Mutations in an antibody Fv against a helix-turn-helix protein

The target was a DNA-binding helix-turn-helix protein from Bacillota, possibly a single domain of it: MYKNKALDGSNNICGKRIKKFRERLPEKTSQKQFSDMLQIAGLDVDKNAVQRIESGDRFVTDIELKIIARVLGVSYQELLD

The starting antibody Fv was: VH: QVQLQQSGPRLVRPSQTLSLTCAISGDSISTEGVRWNWIRQSPSRGLEWLGYTYLGSSGSNDYAVSVKSRITVNPDTSRNQFTLQLNSVTPEDTALYYCARRELPGVFRYWGQGTLVTVSS VL: QSALTQPASVSGSPGQSITISCTGTSSDVEYLNIISWYQQHPDKAPKVLLYYVGYRPSGVSSRFSGSKSGNTASLTISGLQAEDQADYHCSSAASENVMVFGGGTKLTVL

Predicted complex (target, then binder):
Amino acid sequence: MYKNKALDGSNNICGKRIKKFRERLPEKTSQKQFSDMLQIAGLDVDKNAVQRIESGDRFVTDIELKIIARVLGVSYQELLD
Amino acid sequence: QVQLQQSGPRLVRPSQTLSLTCAISGDSISTEGVRWNWIRQSPSRGLEWLGYTYLGSSGSNDYAVSVKSRITVNPDTSRNQFTLQLNSVTPEDTALYYCARRELPGVFRYWGQGTLVTVSS
Amino acid sequence: QSALTQPASVSGSPGQSITISCTGTSSDVEYLNIISWYQQHPDKAPKVLLYYVGYRPSGVSSRFSGSKSGNTASLTISGLQAEDQADYHCSSAASENVMVFGGGTKLTVL
Repeated sequence: MYKNKALDGSNNICGKRIKKFRERLPEKTSQKQFSDMLQIAGLDVDKNAVQRIESGDRFVTDIELKIIARVLGVSYQELLD
Repeated sequence: QVQLQQSGPRLVRPSQTLSLTCAISGDSISTEGVRWNWIRQSPSRGLEWLGYTYLGSSGSNDYAVSVKSRITVNPDTSRNQFTLQLNSVTPEDTALYYCARRELPGVFRYWGQGTLVTVSS
Repeated sequence: QSALTQPASVSGSPGQSITISCTGTSSDVEYLNIISWYQQHPDKAPKVLLYYVGYRPSGVSSRFSGSKSGNTASLTISGLQAEDQADYHCSSAASENVMVFGGGTKLTVL
């Protein structure tokens, strides 16, 4: 089995940053609302997928990361550092 | 209760540099995820995004292609303000200039009061 | 360099519904996924009405709604009131960090 994990054992390094930026949005943007915004932008994920991304339980592809960064209005470095 | 207060001259001669300042209160210029923008408005061109400065994470600036060779947006963290410099102005740069706080792509909730700048001999 | 086209003007009577369109060029459908609408009264800065097509910030009347179909985003104002007389602008991200505004639409009530 091949799984490259983050240092803390997570399946991604961007999830905590994604959560942080979503929670800073000007209105209270829920994970459900955020999944709707992502779907409008062309990333087909539901609320449960957003939850698993943010918690680090789900891998995130570079294709997905690009759309997430665009919807949040942040750079790739802001999501990866 | 974020507020943006603009200042700067209202008359600039052709070929000179247009320079405006936007002072921020109720927020920090370094707030993560927030970009500080200049937008101008003229009867002939409507609203026109010019560029931003960003001091979060690694920092970045970006500018509209139409002005990219002439524009600089500079932050000043000690005064919690940012400036627009637009070089080599022509009468086509006559416009109402706004600074604005961008929270999301396409979302500018907080705007300065606007400064009408006339470029004329 | 506006990639977003709006009608120059629209009009309606109090109580009616009106729709303002914002159309991207053929290569710009992706930009309409992240569309915002602004209301601007004379001598005032623009005020955001909607973002991400149809999401409404707190404090904005539910009479304002947004949708899109293909290359066209639409702002609908129901129950038109005199204070709705203003300029309306659409905007979109041209890329993840670059913004574009439409040419604006003047709404006349009555």

The site combined hydrophobic helix residues (Phe21, Met37, Ile40, Val71 and Leu72) with two loops, Leu25 to Glu27 and Gly73 to Ser75, and the charges of Arg70 and Glu78. The heavy chain faced Phe21, Pro26, Gly73 and Glu78, while the light chain covered Glu27, Met37, Ile40, Arg70 and Val71. All structures and binding outcomes here were computed, not measured. Numbering is sequential along each chain; antibody residues are marked heavy or light, and unmarked residues are the target's. Each variant was built on the best design so far, the baseline.

The first variant, light E30K, reversed the charge of a CDR-L1 glutamate that lay against Arg70 in a salt bridge. Predicted binding showed a loss relative to the baseline. The complex could not be modelled reliably, but a lysine would presumably turn attraction to Arg70 into repulsion.

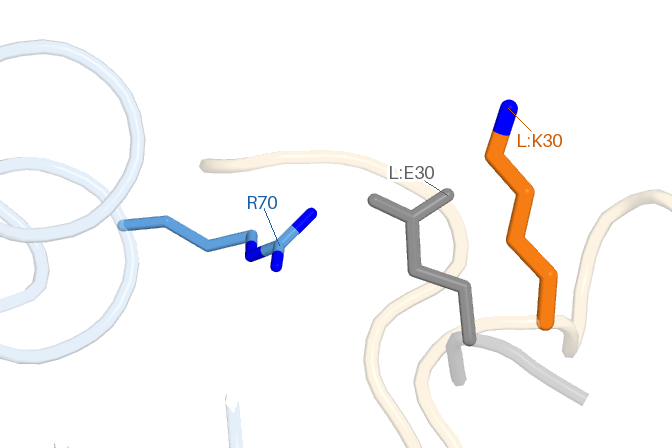
Light E30K is overlaid on the baseline pose beside Arg70, with the old side chain gray, the new one orange and the target blue. Here and below, any dashes link polar atoms that lie close in one sampled model; the text goes by what most predictions agree on, which may be fewer bonds.

Light Y51K replaced a framework tyrosine that only grazed Glu27 and Met37. Predicted affinity was maintained, and the baseline stayed. The lysine formed a salt bridge with Glu27, but packing elsewhere on Pro26 and Met37 was lost, which may have offset the new charge pair.

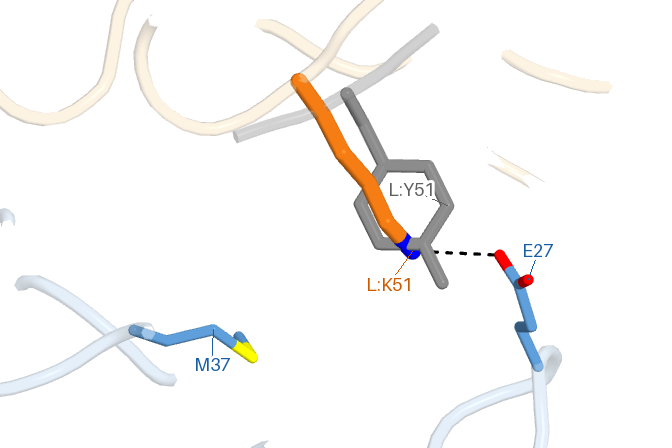
Light Y51K is shown with Glu27 and Met37.

Light Y55K/E96P changed a CDR-L2 tyrosine that rested on Gln33 and Met37 and hydrogen-bonded to Asp36, along with a CDR-L3 glutamate bonded to Tyr76. The pair produced no net change in computed binding and was not kept. Its pose was uncertain, so this was weak evidence that either position tolerated change.

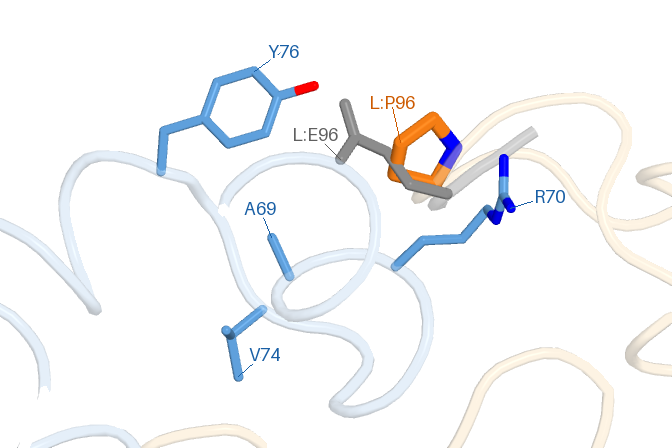
Light E96P is shown with Ala69, Arg70, Val74 and Tyr76.

Light Y55R altered that same tyrosine over Gln33, Asp36 and Met37, this time alone. Modelled binding came out level with the baseline, which was retained. The arginine still lay against Met37 and hydrogen-bonded to Thr29, suggesting that a long side chain with a polar tip could stand in for the ring.

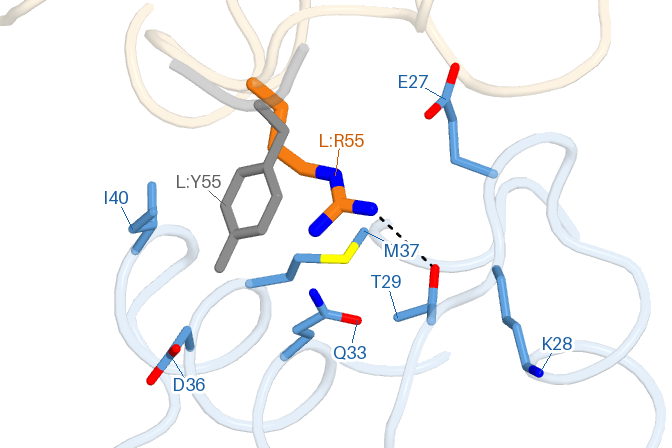
Light Y55R is shown with nearby residues including Thr29, Gln33, Asp36 and Met37.

Heavy S58Y/P105K replaced a CDR-H2 serine touching Gln77 and a CDR-H3 proline seated on Leu72 and Gly73. Predicted affinity decreased. No dependable pose emerged. A flexible, charged lysine seemed a poor match for the proline's nonpolar seat, though the tyrosine could also have contributed.

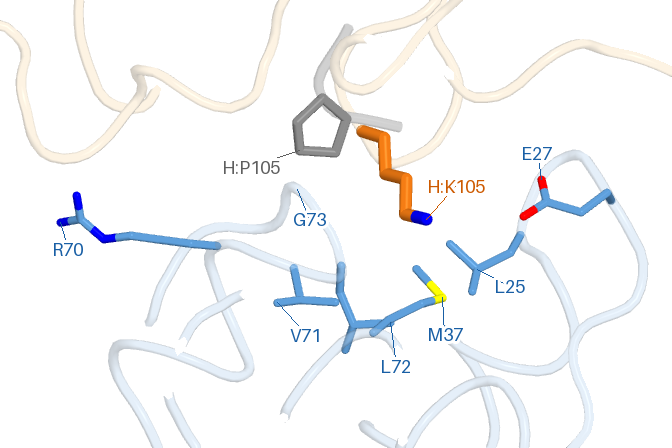
Heavy P105K is shown with nearby residues including Val71, Leu72 and Gly73.

In heavy E103H/light Y52W, the original CDR-H3 glutamate leaned on Pro26, while the CDR-L2 tyrosine contacted Met37 and Val71 and hydrogen-bonded to the Val71 backbone. Together the mutations produced a loss in computed binding. Tryptophan is bulkier than tyrosine and lacks its hydroxyl, but without a trustworthy pose the cause remained open.

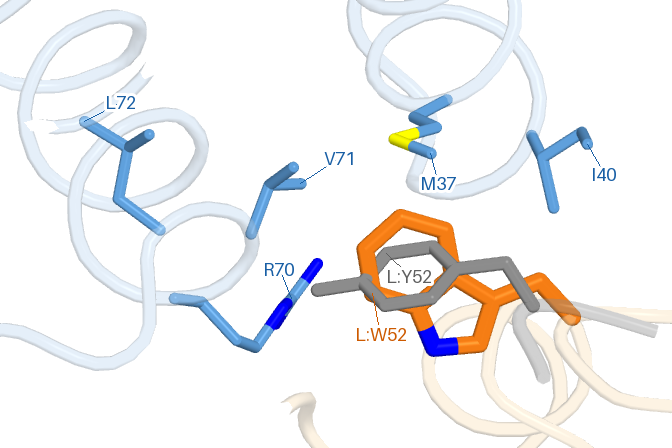
Light Y52W is shown with Met37, Ile40 and Arg70 to Leu72.

Light I34H exchanged a CDR-L1 isoleucine that rested against Arg70. The predicted result was a large gain in binding, and this variant became the baseline. The histidine hydrogen-bonded to the Arg70 backbone and packed against Val71. Nearby, light Tyr52 moved its hydrogen bond from the backbone of Val71 to that of Met37 and picked up Ile40, while heavy Glu32 gained a salt bridge to Lys20. Carbonyls near the end of a helix often lack partners, and histidine probably supplied a donor that isoleucine could not.

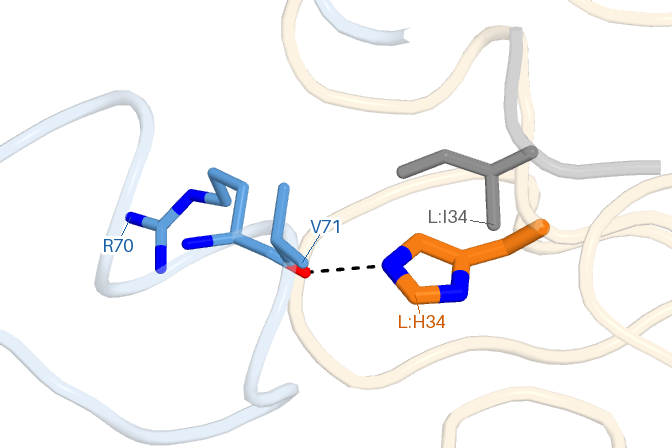
Light I34H is shown with Arg70 and Val71.

Light H34F/E96P replaced that backbone-bonded histidine and the CDR-L3 glutamate, which now formed a salt bridge with Arg70. Predicted affinity fell sharply. Phenylalanine touched Arg70 and Val71 without a hydrogen bond, proline made no lasting contact, and light Tyr52 returned to its earlier arrangement. This suggested that a ring alone could not do the histidine's job, although the lost salt bridge may have shared the blame.

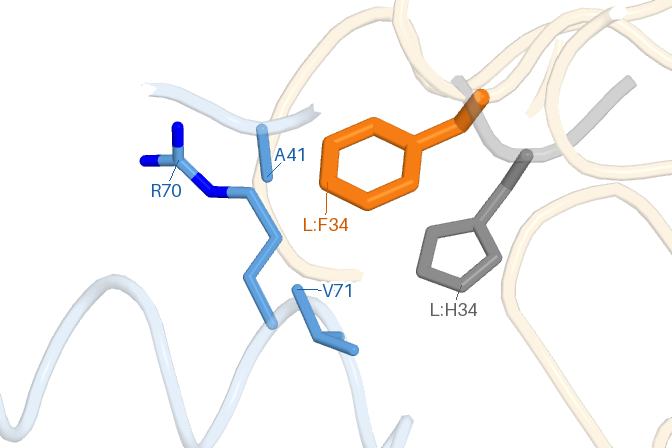
Light H34F is shown with Ala41, Arg70 and Val71.

Heavy R109F/light G54Y changed a CDR-H3 arginine that touched Pro26 and paired with Glu27, and a CDR-L2 glycine with no stable contact. The pair produced a large gain in computed binding and was carried forward. Heavy Phe109 kept the Pro26 contact, light Tyr54 settled on Ile40, heavy Leu104 reached Met37, and light Tyr51 hydrogen-bonded to Gln33. Added nonpolar packing apparently outweighed the loss of both the Glu27 salt bridge and one between heavy Arg35 and Glu78. Neither mutation was tried alone, so the credit belonged to the pair.

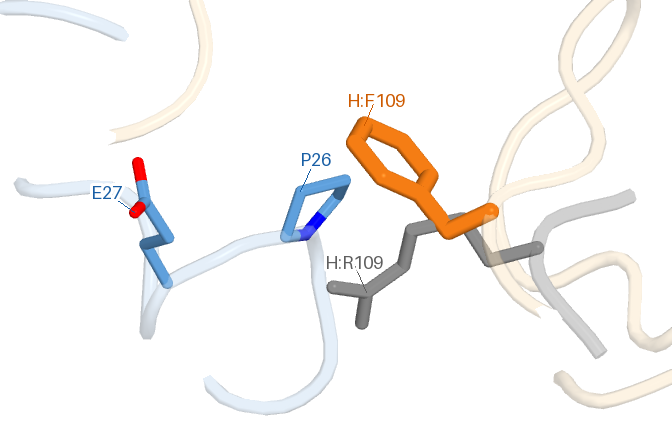
Heavy R109F is shown with Pro26 and Glu27.

Light H34F/Y55N removed the histidine, by now bonded to the backbones of both Arg70 and Val71, and the tyrosine lying on Gln33 and Met37. Modelled binding showed a large loss against the new baseline. Phenylalanine merely rested on Arg70, asparagine hardly reached the target, and light Tyr52 again lost its bond to Met37. Missing backbone bonds and thinner packing were both plausible causes.

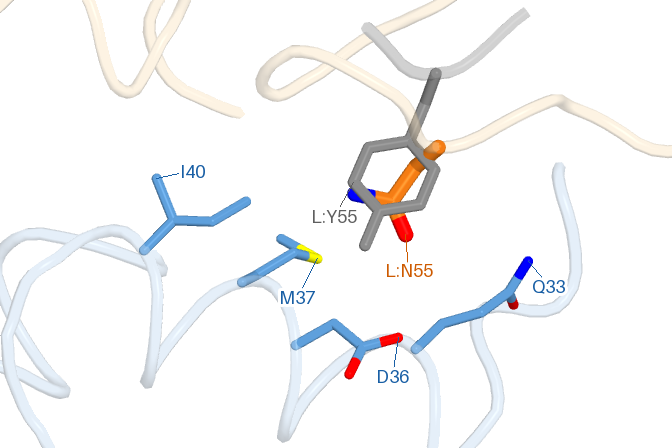
Light Y55N is shown with Gln33, Asp36, Met37 and Ile40.

Heavy R102H/light N33F replaced a CDR-H3 arginine that had no persistent contact in this baseline and a CDR-L1 asparagine that touched Ile40 and bonded to its backbone. Predicted affinity declined. The histidine stayed unengaged, the phenylalanine lay against Ala41, Arg70 and Val71, and the CDR-H3 contacts shifted. The new packing may not have repaid the lost backbone hydrogen bond.

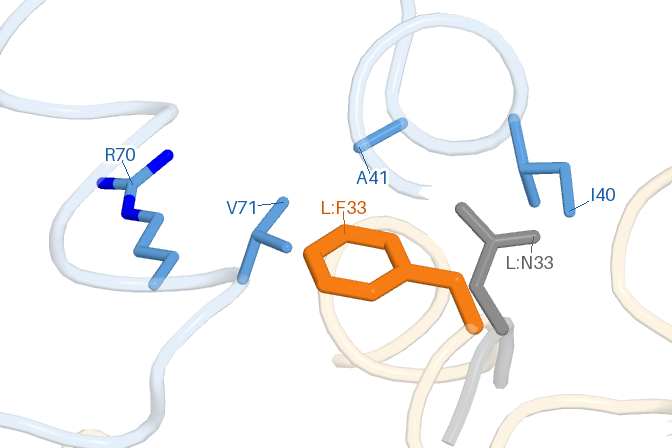
Light N33F is shown with Ile40, Ala41, Arg70 and Val71.

Light Y52W/P57H changed the tyrosine that bonded to the Met37 backbone amid Met37, Ile40 and Val71, and a CDR-L2 proline that brushed Glu27. These mutations produced a large loss in computed binding. Tryptophan kept Met37 and Val71 but gave up Ile40 and the hydrogen bond, while histidine gained a bond to Glu27. Both variants carrying this tryptophan had fared poorly, pointing to the tyrosine's size and hydroxyl, though neither isolated it.

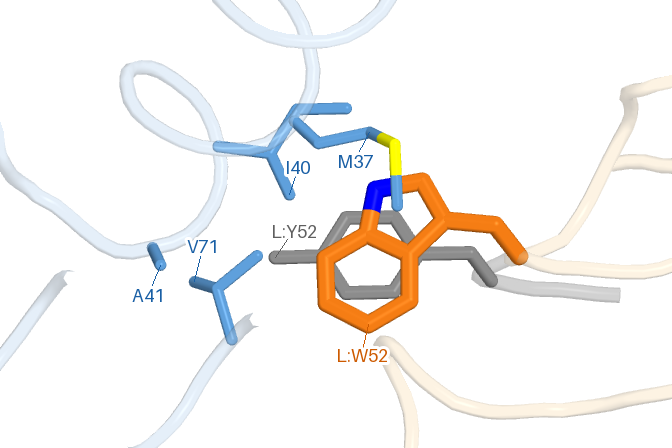
Light Y52W is shown with Met37, Ile40, Ala41 and Val71.

Light E30G/Y55N took away the glutamate paired with Arg70 and shortened the tyrosine over Gln33 and Met37. Predicted binding came out far below the baseline. The antibody could not be placed with confidence, but glycine cannot form the salt bridge, and asparagine probably covered less of the helix.

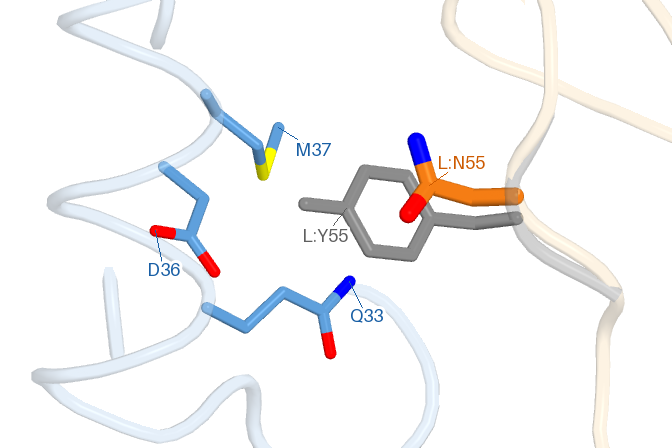
Light Y55N is overlaid on the baseline pose beside Gln33, Asp36 and Met37.

Light Y55Q changed only the tyrosine on Gln33 and Met37. Predicted affinity decreased. Glutamine touched the same residues, yet light Asn33 lost its bond to Ile40, and light Tyr51 traded Pro26 and Gln33 for Thr29. Since arginine had been tolerated in the starting design, the position may have needed bulk or reach to support its neighbours, more than a ring as such.

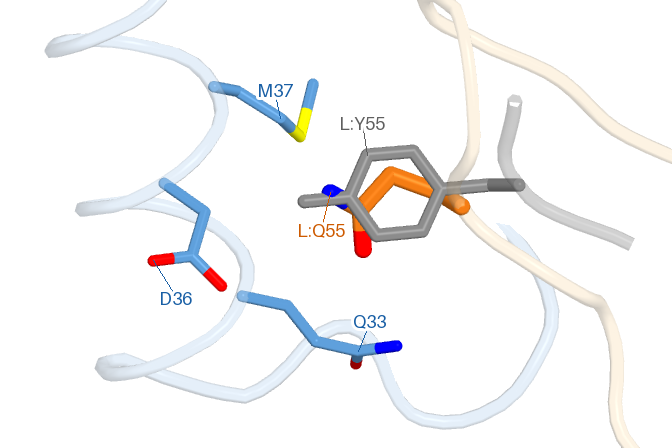
Light Y55Q is shown with Gln33, Asp36 and Met37.

Heavy G33F/P105T replaced a CDR-H1 glycine that skimmed Phe21 and the proline on Leu72 and Gly73. The pair produced a loss in modelled binding. Phenylalanine contacted Lys20, Phe21 and Arg24, but heavy Thr31 and heavy Glu32 let go of Arg24, and the new threonine made only glancing contacts. The ring may have displaced its neighbours, or the proline's close fit may have been missed.

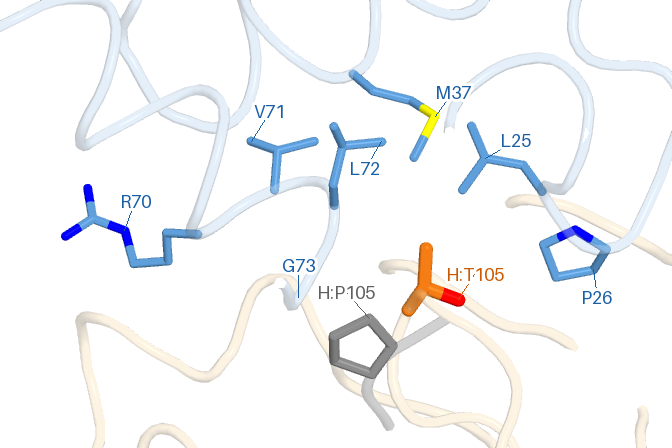
Heavy P105T is shown with nearby residues including Leu25, Met37, Leu72 and Gly73.

Heavy Y54I exchanged a CDR-H2 tyrosine that lay against Glu78 and hydrogen-bonded to it. The predicted result was weaker binding than the baseline. Isoleucine scarcely reached Glu78, and the loss likely arose because a shorter, nonpolar side chain had nothing to offer a carboxylate.

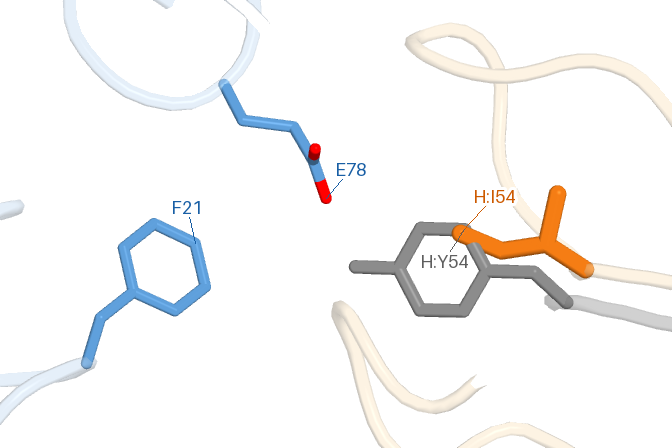
Heavy Y54I is shown with Phe21 and Glu78.

Heavy G33Y/light Y55N enlarged the glycine beside Phe21 and shortened the tyrosine on Gln33 and Met37. Computed affinity dropped steeply. There was no reliable structure to explain why, although each mutation resembled or repeated one in an earlier unfavorable pair.

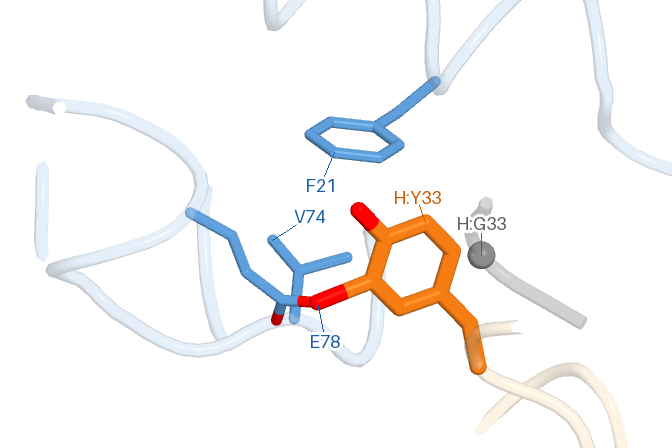
Heavy G33Y is shown with Phe21, Val74 and Glu78.

Heavy S58N changed the CDR-H2 serine, which no longer held a steady contact. It produced no net change in predicted binding and was not kept. Asparagine hydrogen-bonded to Ser75 and touched Glu78, but at the interface's edge such a bond may simply have replaced one to water.

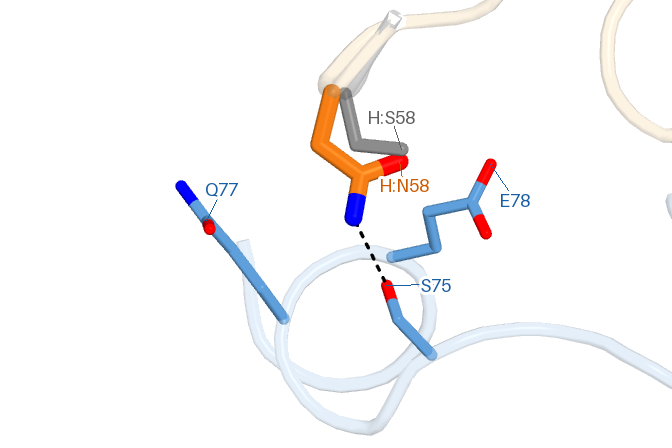
Heavy S58N is shown with Ser75, Gln77 and Glu78.

The best design was therefore heavy R109F/light I34H/light G54Y, with a confidently modelled interface and far better predicted binding than the start: VH: QVQLQQSGPRLVRPSQTLSLTCAISGDSISTEGVRWNWIRQSPSRGLEWLGYTYLGSSGSNDYAVSVKSRITVNPDTSRNQFTLQLNSVTPEDTALYYCARRELPGVFFYWGQGTLVTVSS VL: QSALTQPASVSGSPGQSITISCTGTSSDVEYLNHISWYQQHPDKAPKVLLYYVYYRPSGVSSRFSGSKSGNTASLTISGLQAEDQADYHCSSAASENVMVFGGGTKLTVL

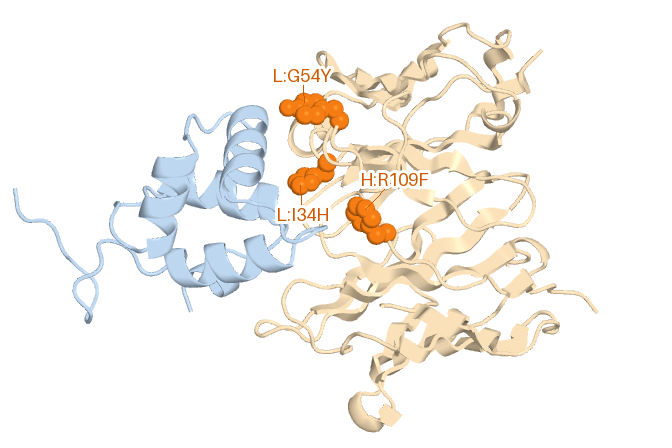
The final complex is shown with the target pale blue, the antibody pale orange and the mutated side chains as orange spheres.

For this target, the predictions favored hydrogen bonds to its backbone set within nonpolar packing. The clearest case was histidine at light 34, bonding to Arg70 and Val71. Paired mutations suggested similar roles for tyrosine at light 52, against Met37, and asparagine at light 33, against Ile40. Aromatic rings at heavy 109 and light 54, over Pro26 and Ile40, were favored together. Around them, the models preferred an acid at light 30 for Arg70, tyrosine at heavy 54 for Glu78, a large side chain at light 55 over Met37 and, less certainly, proline at heavy 105 on Leu72 and Gly73.

The predictions argued against reversing the charge facing Arg70, removing those hydrogen-bonding groups, or shortening light 55 to an amide. With the caution due to paired mutations, they also disfavored tryptophan at light 52 and rings at heavy 33. New polar contacts from light 51 or heavy 58 were tolerated but brought no predicted gain.